Designing a minibinder for a DUF1569 domain-containing protein

How do you fit a helical protein against a surface that is partly greasy, partly charged and lined with loops? Apolar side chains favor burial, but any histidine, carboxylate or backbone carbonyl buried alongside them gives up water and needs a new partner. That is the problem posed by our target, a DUF1569 domain-containing protein from Bacteroidota.

The target sequence, possibly one domain of the protein: MAAFIEFPGPIVFEKVEQLKEDTPALWGTMTAQHMLEHLLLPLEFSRGLFEVPLVSPIDKVEKIKRIMLLSDAPLKRDFPAPFLSPGLQPLKFGSLNESKLALFTEIETFLSFWKENPSSIFTHPIFGPLNEKEWYVFHSKHFTHHLSQFGLV

Our starting minibinder, 86 residues long: MKLTFEELKKLLKKNLKNALYKMFNVDKDDEEMKKIVEEIEKKALKLVKEAQKMLEKNKDDKEQYKYAKTYLETLLSMLKFLFHKD

Structure prediction before any mutation:
Amino acid sequence: MAAFIEFPGPIVFEKVEQLKEDTPALWGTMTAQHMLEHLLLPLEFSRGLFEVPLVSPIDKVEKIKRIMLLSDAPLKRDFPAPFLSPGLQPLKFGSLNESKLALFTEIETFLSFWKENPSSIFTHPIFGPLNEKEWYVFHSKHFTHHLSQFGLV
Amino acid sequence: MKLTFEELKKLLKKNLKNALYKMFNVDKDDEEMKKIVEEIEKKALKLVKEAQKMLEKNKDDKEQYKYAKTYLETLLSMLKFLFHKD
Repeated sequence: MAAFIEFPGPIVFEKVEQLKEDTPALWGTMTAQHMLEHLLLPLEFSRGLFEVPLVSPIDKVEKIKRIMLLSDAPLKRDFPAPFLSPGLQPLKFGSLNESKLALFTEIETFLSFWKENPSSIFTHPIFGPLNEKEWYVFHSKHFTHHLSQFGLV
Repeated sequence: MKLTFEELKKLLKKNLKNALYKMFNVDKDDEEMKKIVEEIEKKALKLVKEAQKMLEKNKDDKEQYKYAKTYLETLLSMLKFLFHKD
């Protein structure tokens, strides 16, 4: 959809490449490196690298998915993160460039996995079990949200 | 992990419900969505409590402690995806 960037299309790689250590978030308290590392985690569990718990009621996940994921609604930016703000998750990598490399590597691994395993199903903690198409929709929205958070799209 | 369970529980209860209301665009009159948000809050708090128990149970087992810590941090990071604004 035109409202969300193509994932993993050329815009994702171009805009992540443009990011600098001091590029400010337009909202929230994430640094540029925290944002990249935040994008990395769902790429990992969306190829089954580890399991994540479902936090949504199992009998409501289909409604939640239709309303929030499979609609034209963007992911909301007005969420408070108070239990994460004072103690943002520690960075895993020593530099922004290391996080960029890790993110690009994980995107390629994700693509390879789904090319080889197109009928897989993995759990999103809010949206429940997602197939390949639904994961691509999620990552499109998720990358659009965070790249826009940093003024890149 | 520096926070006690009670501190983390208070922080989550104070903020998770309101964040979920905003994320799901819950109308003040939408009782069905309010119930769904409350179920999510309850489950998230339960999972955090269970993860913290795993930490305490395994604090003398370096490998199990590292696993429990990673699990709790992963859970909180996924919840951070939902609450990404100060």

Every structure and every effect on the interface here is a computational prediction, and none is a measurement. Each candidate is made from, and compared with, the best design so far, which we call the parent. All mutations are in the binder, which begins without a reliable pose on the target.

1. With p.Met23Val/p.Ile36His/p.Leu82Ile, one mutation in each helix, the modelled interface deteriorates. Neither design docks convincingly, so we have no contacts to explain the difference. The starting design remains the parent.

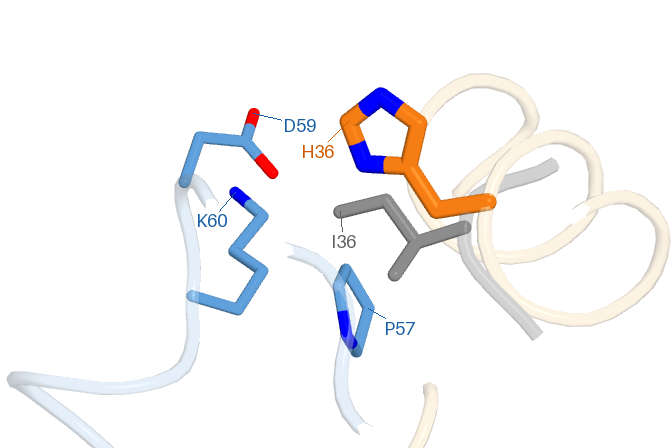
Binder p.Ile36His near target Pro57, Asp59 and Lys60, with the old binder laid onto the new pose; close-ups show the old side chain gray, the new one orange and target residues blue. The close-ups each come from a single predicted structure, whose polar contacts are dashed; only those that persist from model to model count as bonds in the text.

2. The mutation p.Leu47Asp is predicted to destabilize the complex, and we drop it. Aspartate brings a charge to helix 2 and is a poorer helix former than leucine. Either could matter, but again there is no dependable pose to consult.

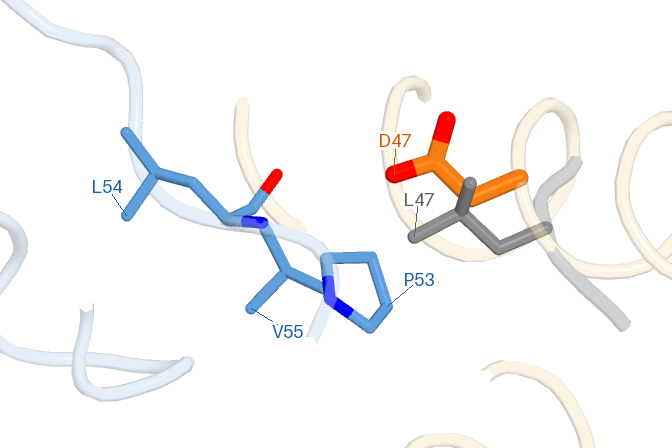
Binder p.Leu47Asp with target Pro53, Leu54 and Val55.

3. With p.Leu82Ile/p.Lys85Asn, the modelled interface improves, and a credible pose appears. Binder Ile82, in helix 3, rests against target Ile126. In the tail beyond, Asn85 lies against target Phe79 and hydrogen-bonds to its backbone. A short amide plausibly suits exposed loop backbone, though we cannot divide the credit. This becomes the parent.

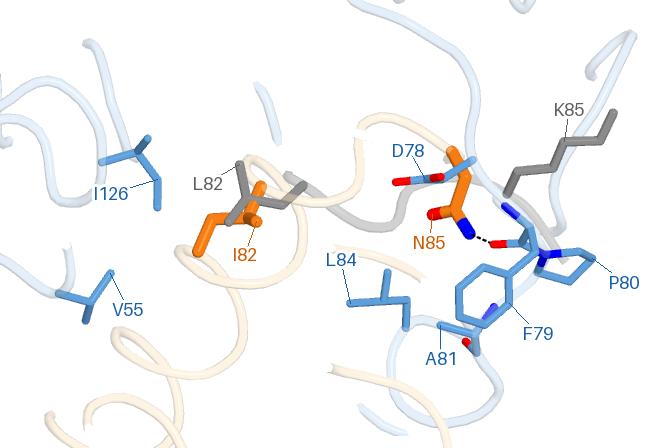
Binder p.Leu82Ile/p.Lys85Asn with target Asp78, Phe79, Pro80 and Ile126.

4. The combination p.Asn18Val/p.Lys43Trp/p.Phe83Tyr is predicted to destabilize the complex, and the pose becomes uncertain. In the parent, binder Asn18 only grazes target Phe79, while binder Lys43 leans on target Val55 and hydrogen-bonds to the Leu54 backbone. Binder Phe83 sits against the target's own Phe83 and Leu84, an oily spot where a hydroxyl may be unwelcome. The cause is not isolated, and we keep the parent.

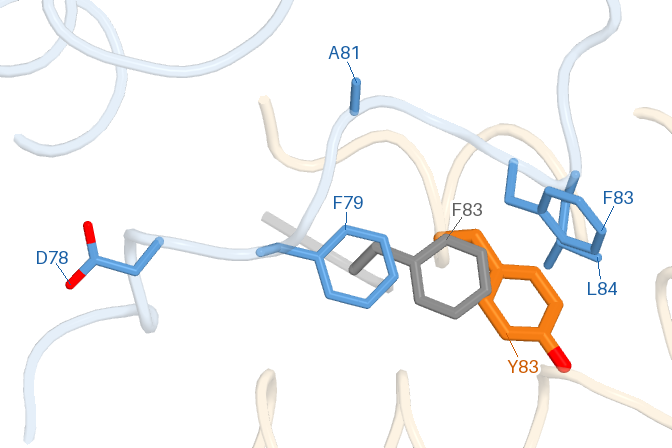
Binder p.Phe83Tyr with target Phe79, Ala81, Phe83 and Leu84.

5. Next, p.Asn18Pro/p.Lys22Asn/p.Asp86Gln is predicted to stabilize the complex. In helix 1, Pro18 makes fuller contact with target Phe79, and Asn22 keeps that ring while releasing target Asp78. Binder residue 86 leaves target Met30 and forms a main-chain hydrogen bond with Asp78, an approach perhaps eased by losing its own negative charge. Binder Met23 and Met78 gain apolar contacts, although Lys43 loses its hydrogen bond. All three mutations go forward.

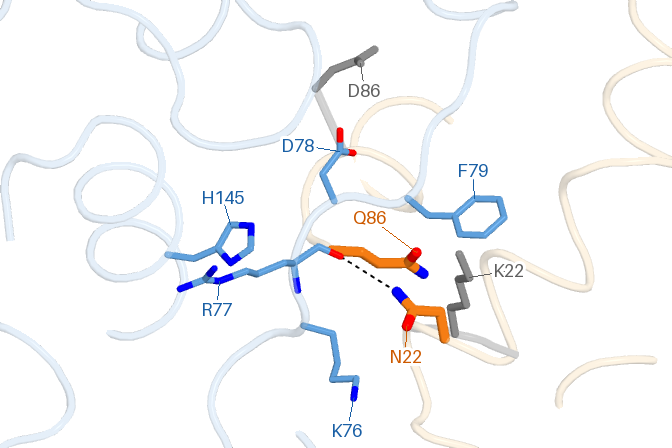
Binder p.Lys22Asn/p.Asp86Gln near target Lys76, Asp78 and Phe79, with the old binder laid onto the new pose.

6. With p.Leu11Arg/p.Phe24Ala/p.Ile40Val, the modelled interface deteriorates sharply and no reliable pose survives. Look at what the parent has here: Leu11 covers target Phe83, Phe24 reaches target Ile64, Met68 and Ile126, and Ile40 lies on target Val55 and Ser56. Charging one apolar contact while shrinking the others probably costs too much hydrophobic burial. The parent stays.

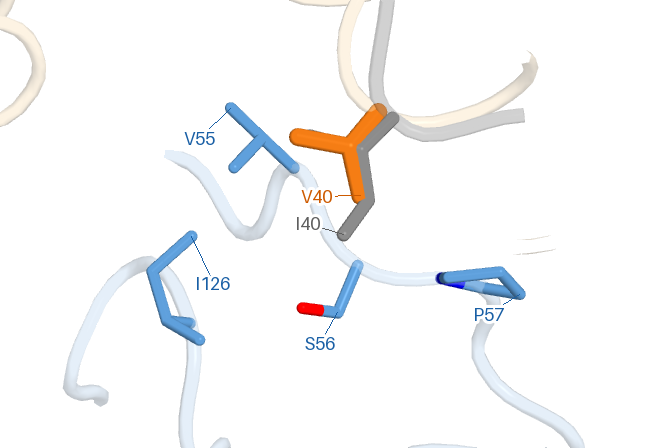
Binder p.Ile40Val with target Val55, Ser56, Pro57 and Ile126.

7. The pair p.Met23Ile/p.His84Ser leaves the modelled interface essentially unchanged. Binder Met23 lies against target Met68 and Ile126, whereas the shorter, branched isoleucine only brushes Met68 and Lys76. At the end of helix 3, serine trades the histidine's contact with target Met30 for a hydrogen bond to target His38. Gains and losses may cancel, and neither mutation is kept.

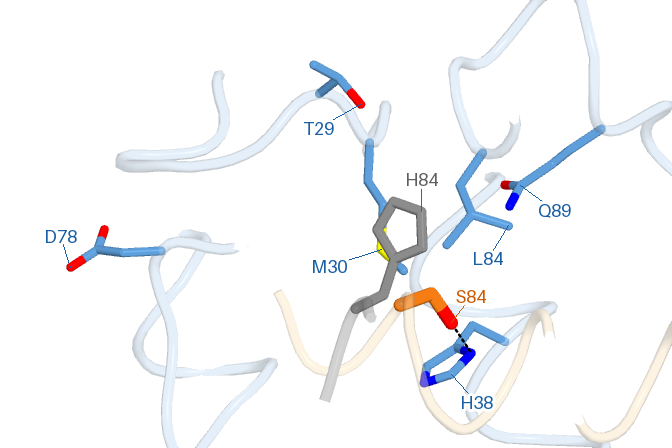
Binder p.His84Ser with target Thr29, Met30 and His38.

8. On its own, p.Phe81Leu has little predicted effect on stability. Binder Phe81 sits among target His38, His124, Phe138 and His142. Leucine holds on to His38 but otherwise turns to Pro42, Phe45 and Pro125. This pocket apparently accepts a sizeable apolar group without insisting on a ring. The parent retains phenylalanine.

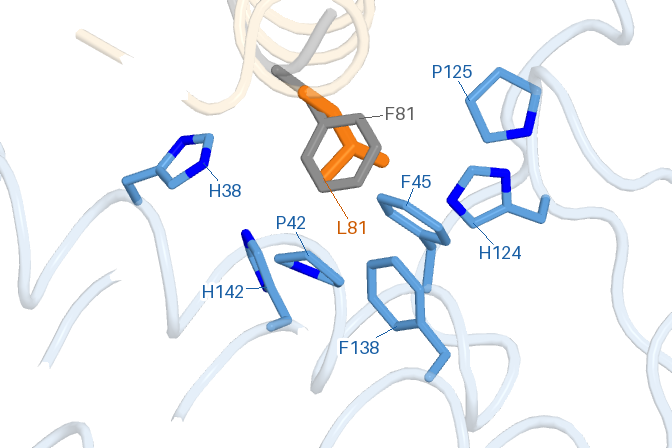
Binder p.Phe81Leu with target His38, Pro42, Phe45, His124, Pro125, Phe138 and His142.

9. The set p.Leu11Ala/p.Ile40Asn/p.Thr74Ala is predicted to destabilize the complex severely, leaving no trustworthy pose. Alanine offers target Phe83 less cover than Leu11 does, asparagine puts a polar amide where Ile40 meets target Val55, and Thr74, which touches target Phe50, is shortened. Positions 11 and 40 also change in candidate 6, which makes them suspects without proving the case. We discard the set.

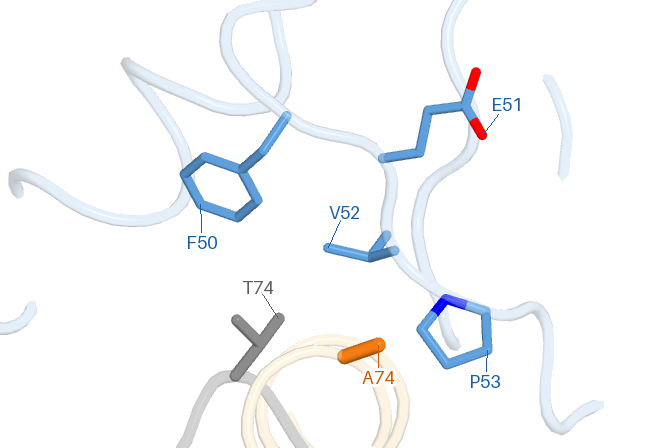
Binder p.Thr74Ala near target Phe50, Val52 and Pro53, with the variant laid onto the parent's pose.

10. With p.Phe24Asn/p.Lys43Met/p.Phe83Met, the modelled interface deteriorates badly, and the docking is again unreliable. Asparagine seems a poor match for target Ile64, Met68 and Ile126, the apolar neighbors of binder Phe24. Meanwhile, flexible methionines replace the lysine on target Val55 and the ring on target Ala81, Phe83 and Leu84. We cannot apportion the loss, and the parent stands.

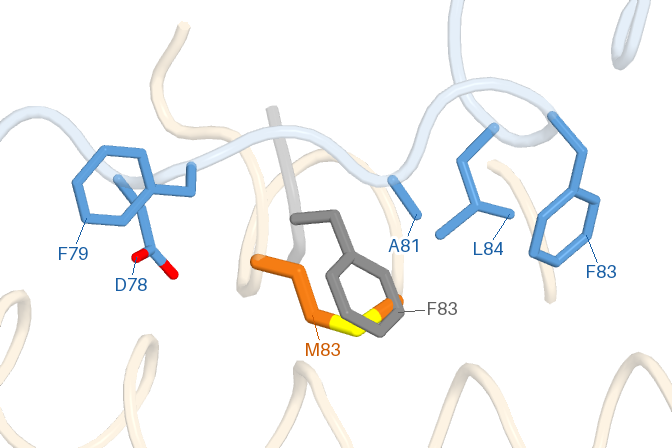
Binder p.Phe83Met with target Phe79, Ala81, Phe83 and Leu84.

11. The single mutation p.Lys43Phe is predicted to leave stability about where it is. The ring extends lysine's contact with target Val55 to Ser56 and Pro57, and the pose shifts. Helix 2 gains contacts, including a salt bridge from binder Glu39 to target Lys60, while helix 1 lets go of target Phe79, Phe83 and Ile126. One helix seems to profit at the other's expense, and we keep lysine.

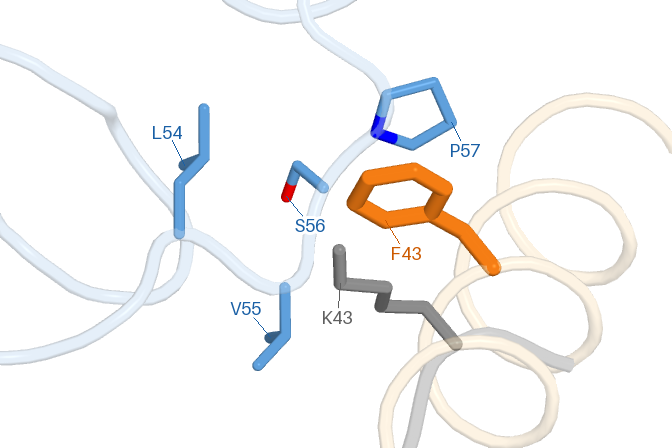
Binder p.Lys43Phe with target Leu54, Val55, Ser56 and Pro57.

12. With p.Thr74Gly, the modelled interface improves. Threonine presses on target Phe50, while glycine hardly reaches Phe50 or Val52. Farther along helix 3, binder Phe81 leaves target His38 and gains Ile126 and Phe127. Glycine usually weakens a helix, so I infer that removing a branched side chain lets this one seat better. This is our new parent.

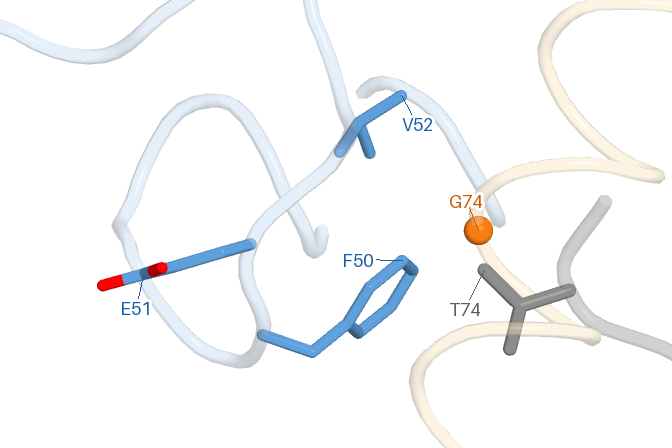
Binder p.Thr74Gly with target Phe50, Glu51 and Val52.

13. At the amino terminus, p.Lys2Arg makes no appreciable difference to the modelled interface. Lysine skims target Gly87 and Pro90, and arginine skims Gly87 and Leu88, so neither charge finds a partner. Elsewhere, the backbone of binder Asn85 gains a hydrogen bond to target His145, while binder Ser77 loses target Leu41. The parent is unchanged.

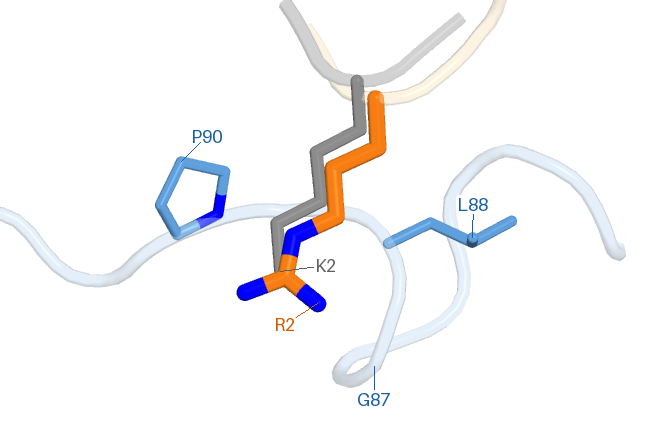
Binder p.Lys2Arg with target Gly87, Leu88 and Pro90.

14. The mutation p.His84Gly is predicted to stabilize the complex. Histidine rests on target Met30, whereas glycine sits lightly beside Met30, His38, Gln89 and His146. The pose shifts: binder Lys2 forms a main-chain hydrogen bond with target Gly87 and binder Ser77 meets target Phe50, while helix 1 gives up contacts with target Phe79 and Met68. Since serine brings no net gain in candidate 7, albeit with a second mutation, glycine's flexibility may matter as well as its size. We carry it forward.

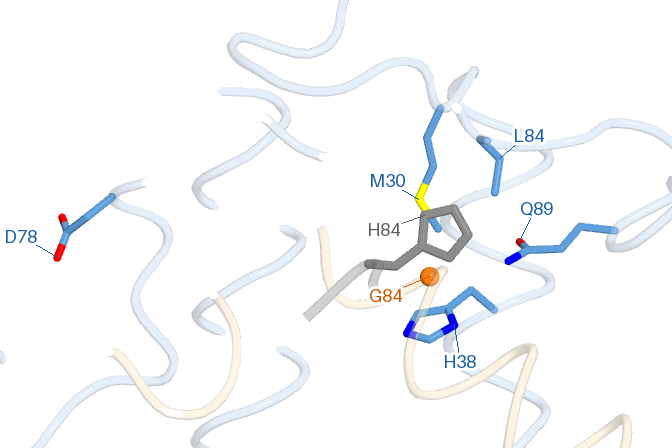
Binder p.His84Gly with target Met30, His38 and Gln89.

15. With p.Ile40Met/p.Met78Trp/p.Phe83Met, the modelled interface deteriorates steeply. Binder Met40 preserves the contacts with target Val55 and Ser56, Trp78 exchanges target Pro53 for Ile126, and Met83 moves from target Leu88 to Phe83. The pose shifts, separating binder Phe24 from Ile126 and breaking the bond between binder Lys2 and target Gly87. Everything stays hydrophobic, so shape is the likelier problem, though no one mutation can be blamed. We return to the parent.

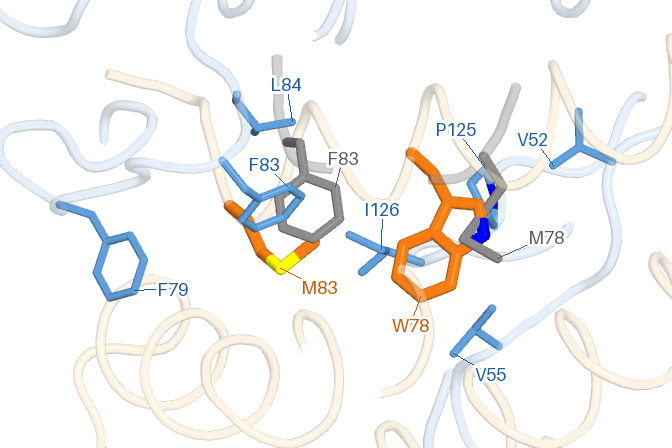
Binder p.Met78Trp/p.Phe83Met with target Val55, Phe83, Pro125 and Ile126.

16. The pair p.Phe24Leu/p.Glu73His is predicted to stabilize the complex and becomes the parent. Leucine touches target Ile64, Met68 and Ile126 more lightly than phenylalanine, but remains substantial and apolar, unlike the alanine and asparagine tried earlier. Binder Glu73 has no consistent partner, whereas His73 lies against target Phe50. The backbone of binder Gly84 also gains a hydrogen bond to target His38. The new ring contact is an attractive explanation, but it is not tested alone.

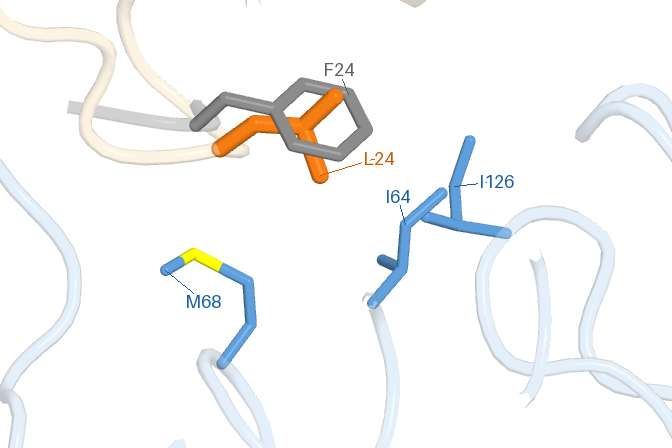
Binder p.Phe24Leu with target Ile64, Met68 and Ile126.

17. With p.Leu75Val/p.Lys80Arg/p.Phe81Tyr, the modelled interface improves. Binder residue 75 remains marginal to target Pro53. Arg80 keeps lysine's contact with target Leu88 and adds a hydrogen bond to its backbone, a natural job for a guanidinium group. Tyr81 stays among target His38, Pro42, His124 and Phe138, losing Pro125 and His142, with no hydrogen bond evident for its hydroxyl. Arginine may supply the gain, but we adopt all three without separating them.

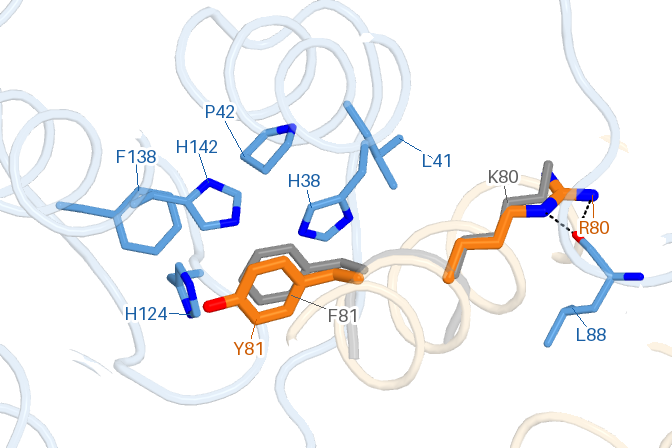
Binder p.Lys80Arg/p.Phe81Tyr with target His38, Pro42, Leu88, His124 and Phe138.

18. For p.Asn25Leu/p.Lys43Met, predicted stability is much the same. Binder residue 25, in a loop, goes from touching target Lys76 to bonding with it through its own backbone, and methionine takes over lysine's place on target Val55. Binder Asn22 gains hydrogen bonds to the target, while Gly84 and Gln86 lose theirs to target His38 and Thr29. It looks like an even trade, and the parent stays.

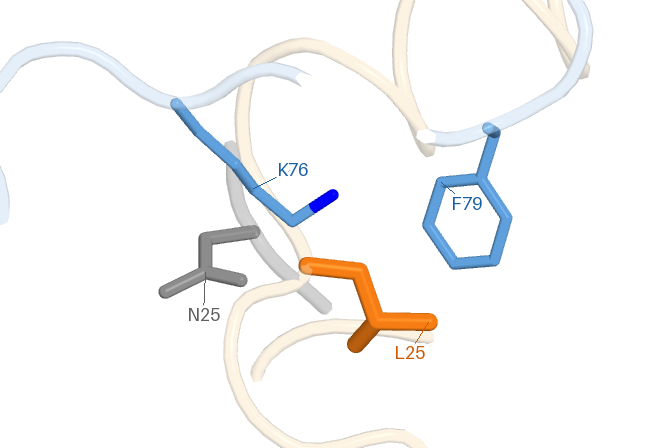
Binder p.Asn25Leu with target Lys76 and Phe79.

The best design overall is candidate 17, with a confidently predicted interface that is far better than the start's.

Its sequence: MKLTFEELKKLLKKNLKPALYNMLNVDKDDEEMKKIVEEIEKKALKLVKEAQKMLEKNKDDKEQYKYAKTYLHGVLSMLRYIFGNQ

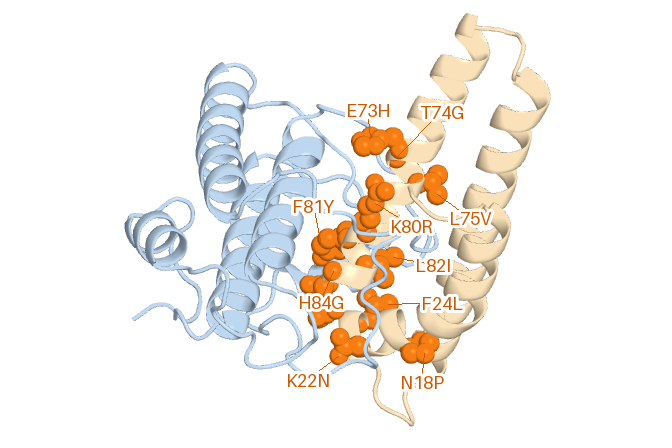
The final complex, with the target pale blue, the binder pale orange and side chains that differ from the start as orange spheres.

So what does this target want? The predictions favor apolar side chains along its loops: binder Leu11 and Phe83 on target Phe83, Met23 on target Ile126, Leu24 on target Met68, and Ile36, Ile40, Leu47 and Met78 along the target stretch from Pro53 to Ile64. Binder position 81 fills the pocket by target His38 and Phe138, where phenylalanine, leucine and tyrosine all appear acceptable. Position 43 tolerates lysine, methionine or phenylalanine beside target Val55.

They also favor leaving room along helix 3. Glycines at binder positions 74 and 84 have the clearest support, because each improves the model alone. Around them, His73 meets target Phe50, Arg80 bonds to the target's Leu88 backbone, and Gln86 hydrogen-bonds with the target loop from Trp27 to Met30 and with His145. On helix 2, Glu32 pairs with target Lys63, although Glu39 remains near the like charge of target Asp59.

Finally, the predictions argue against aspartate at binder position 47 and, less certainly because the mutations come in groups, against small or polar residues at 11, 24 and 40, tryptophan at 78, and replacing Phe83.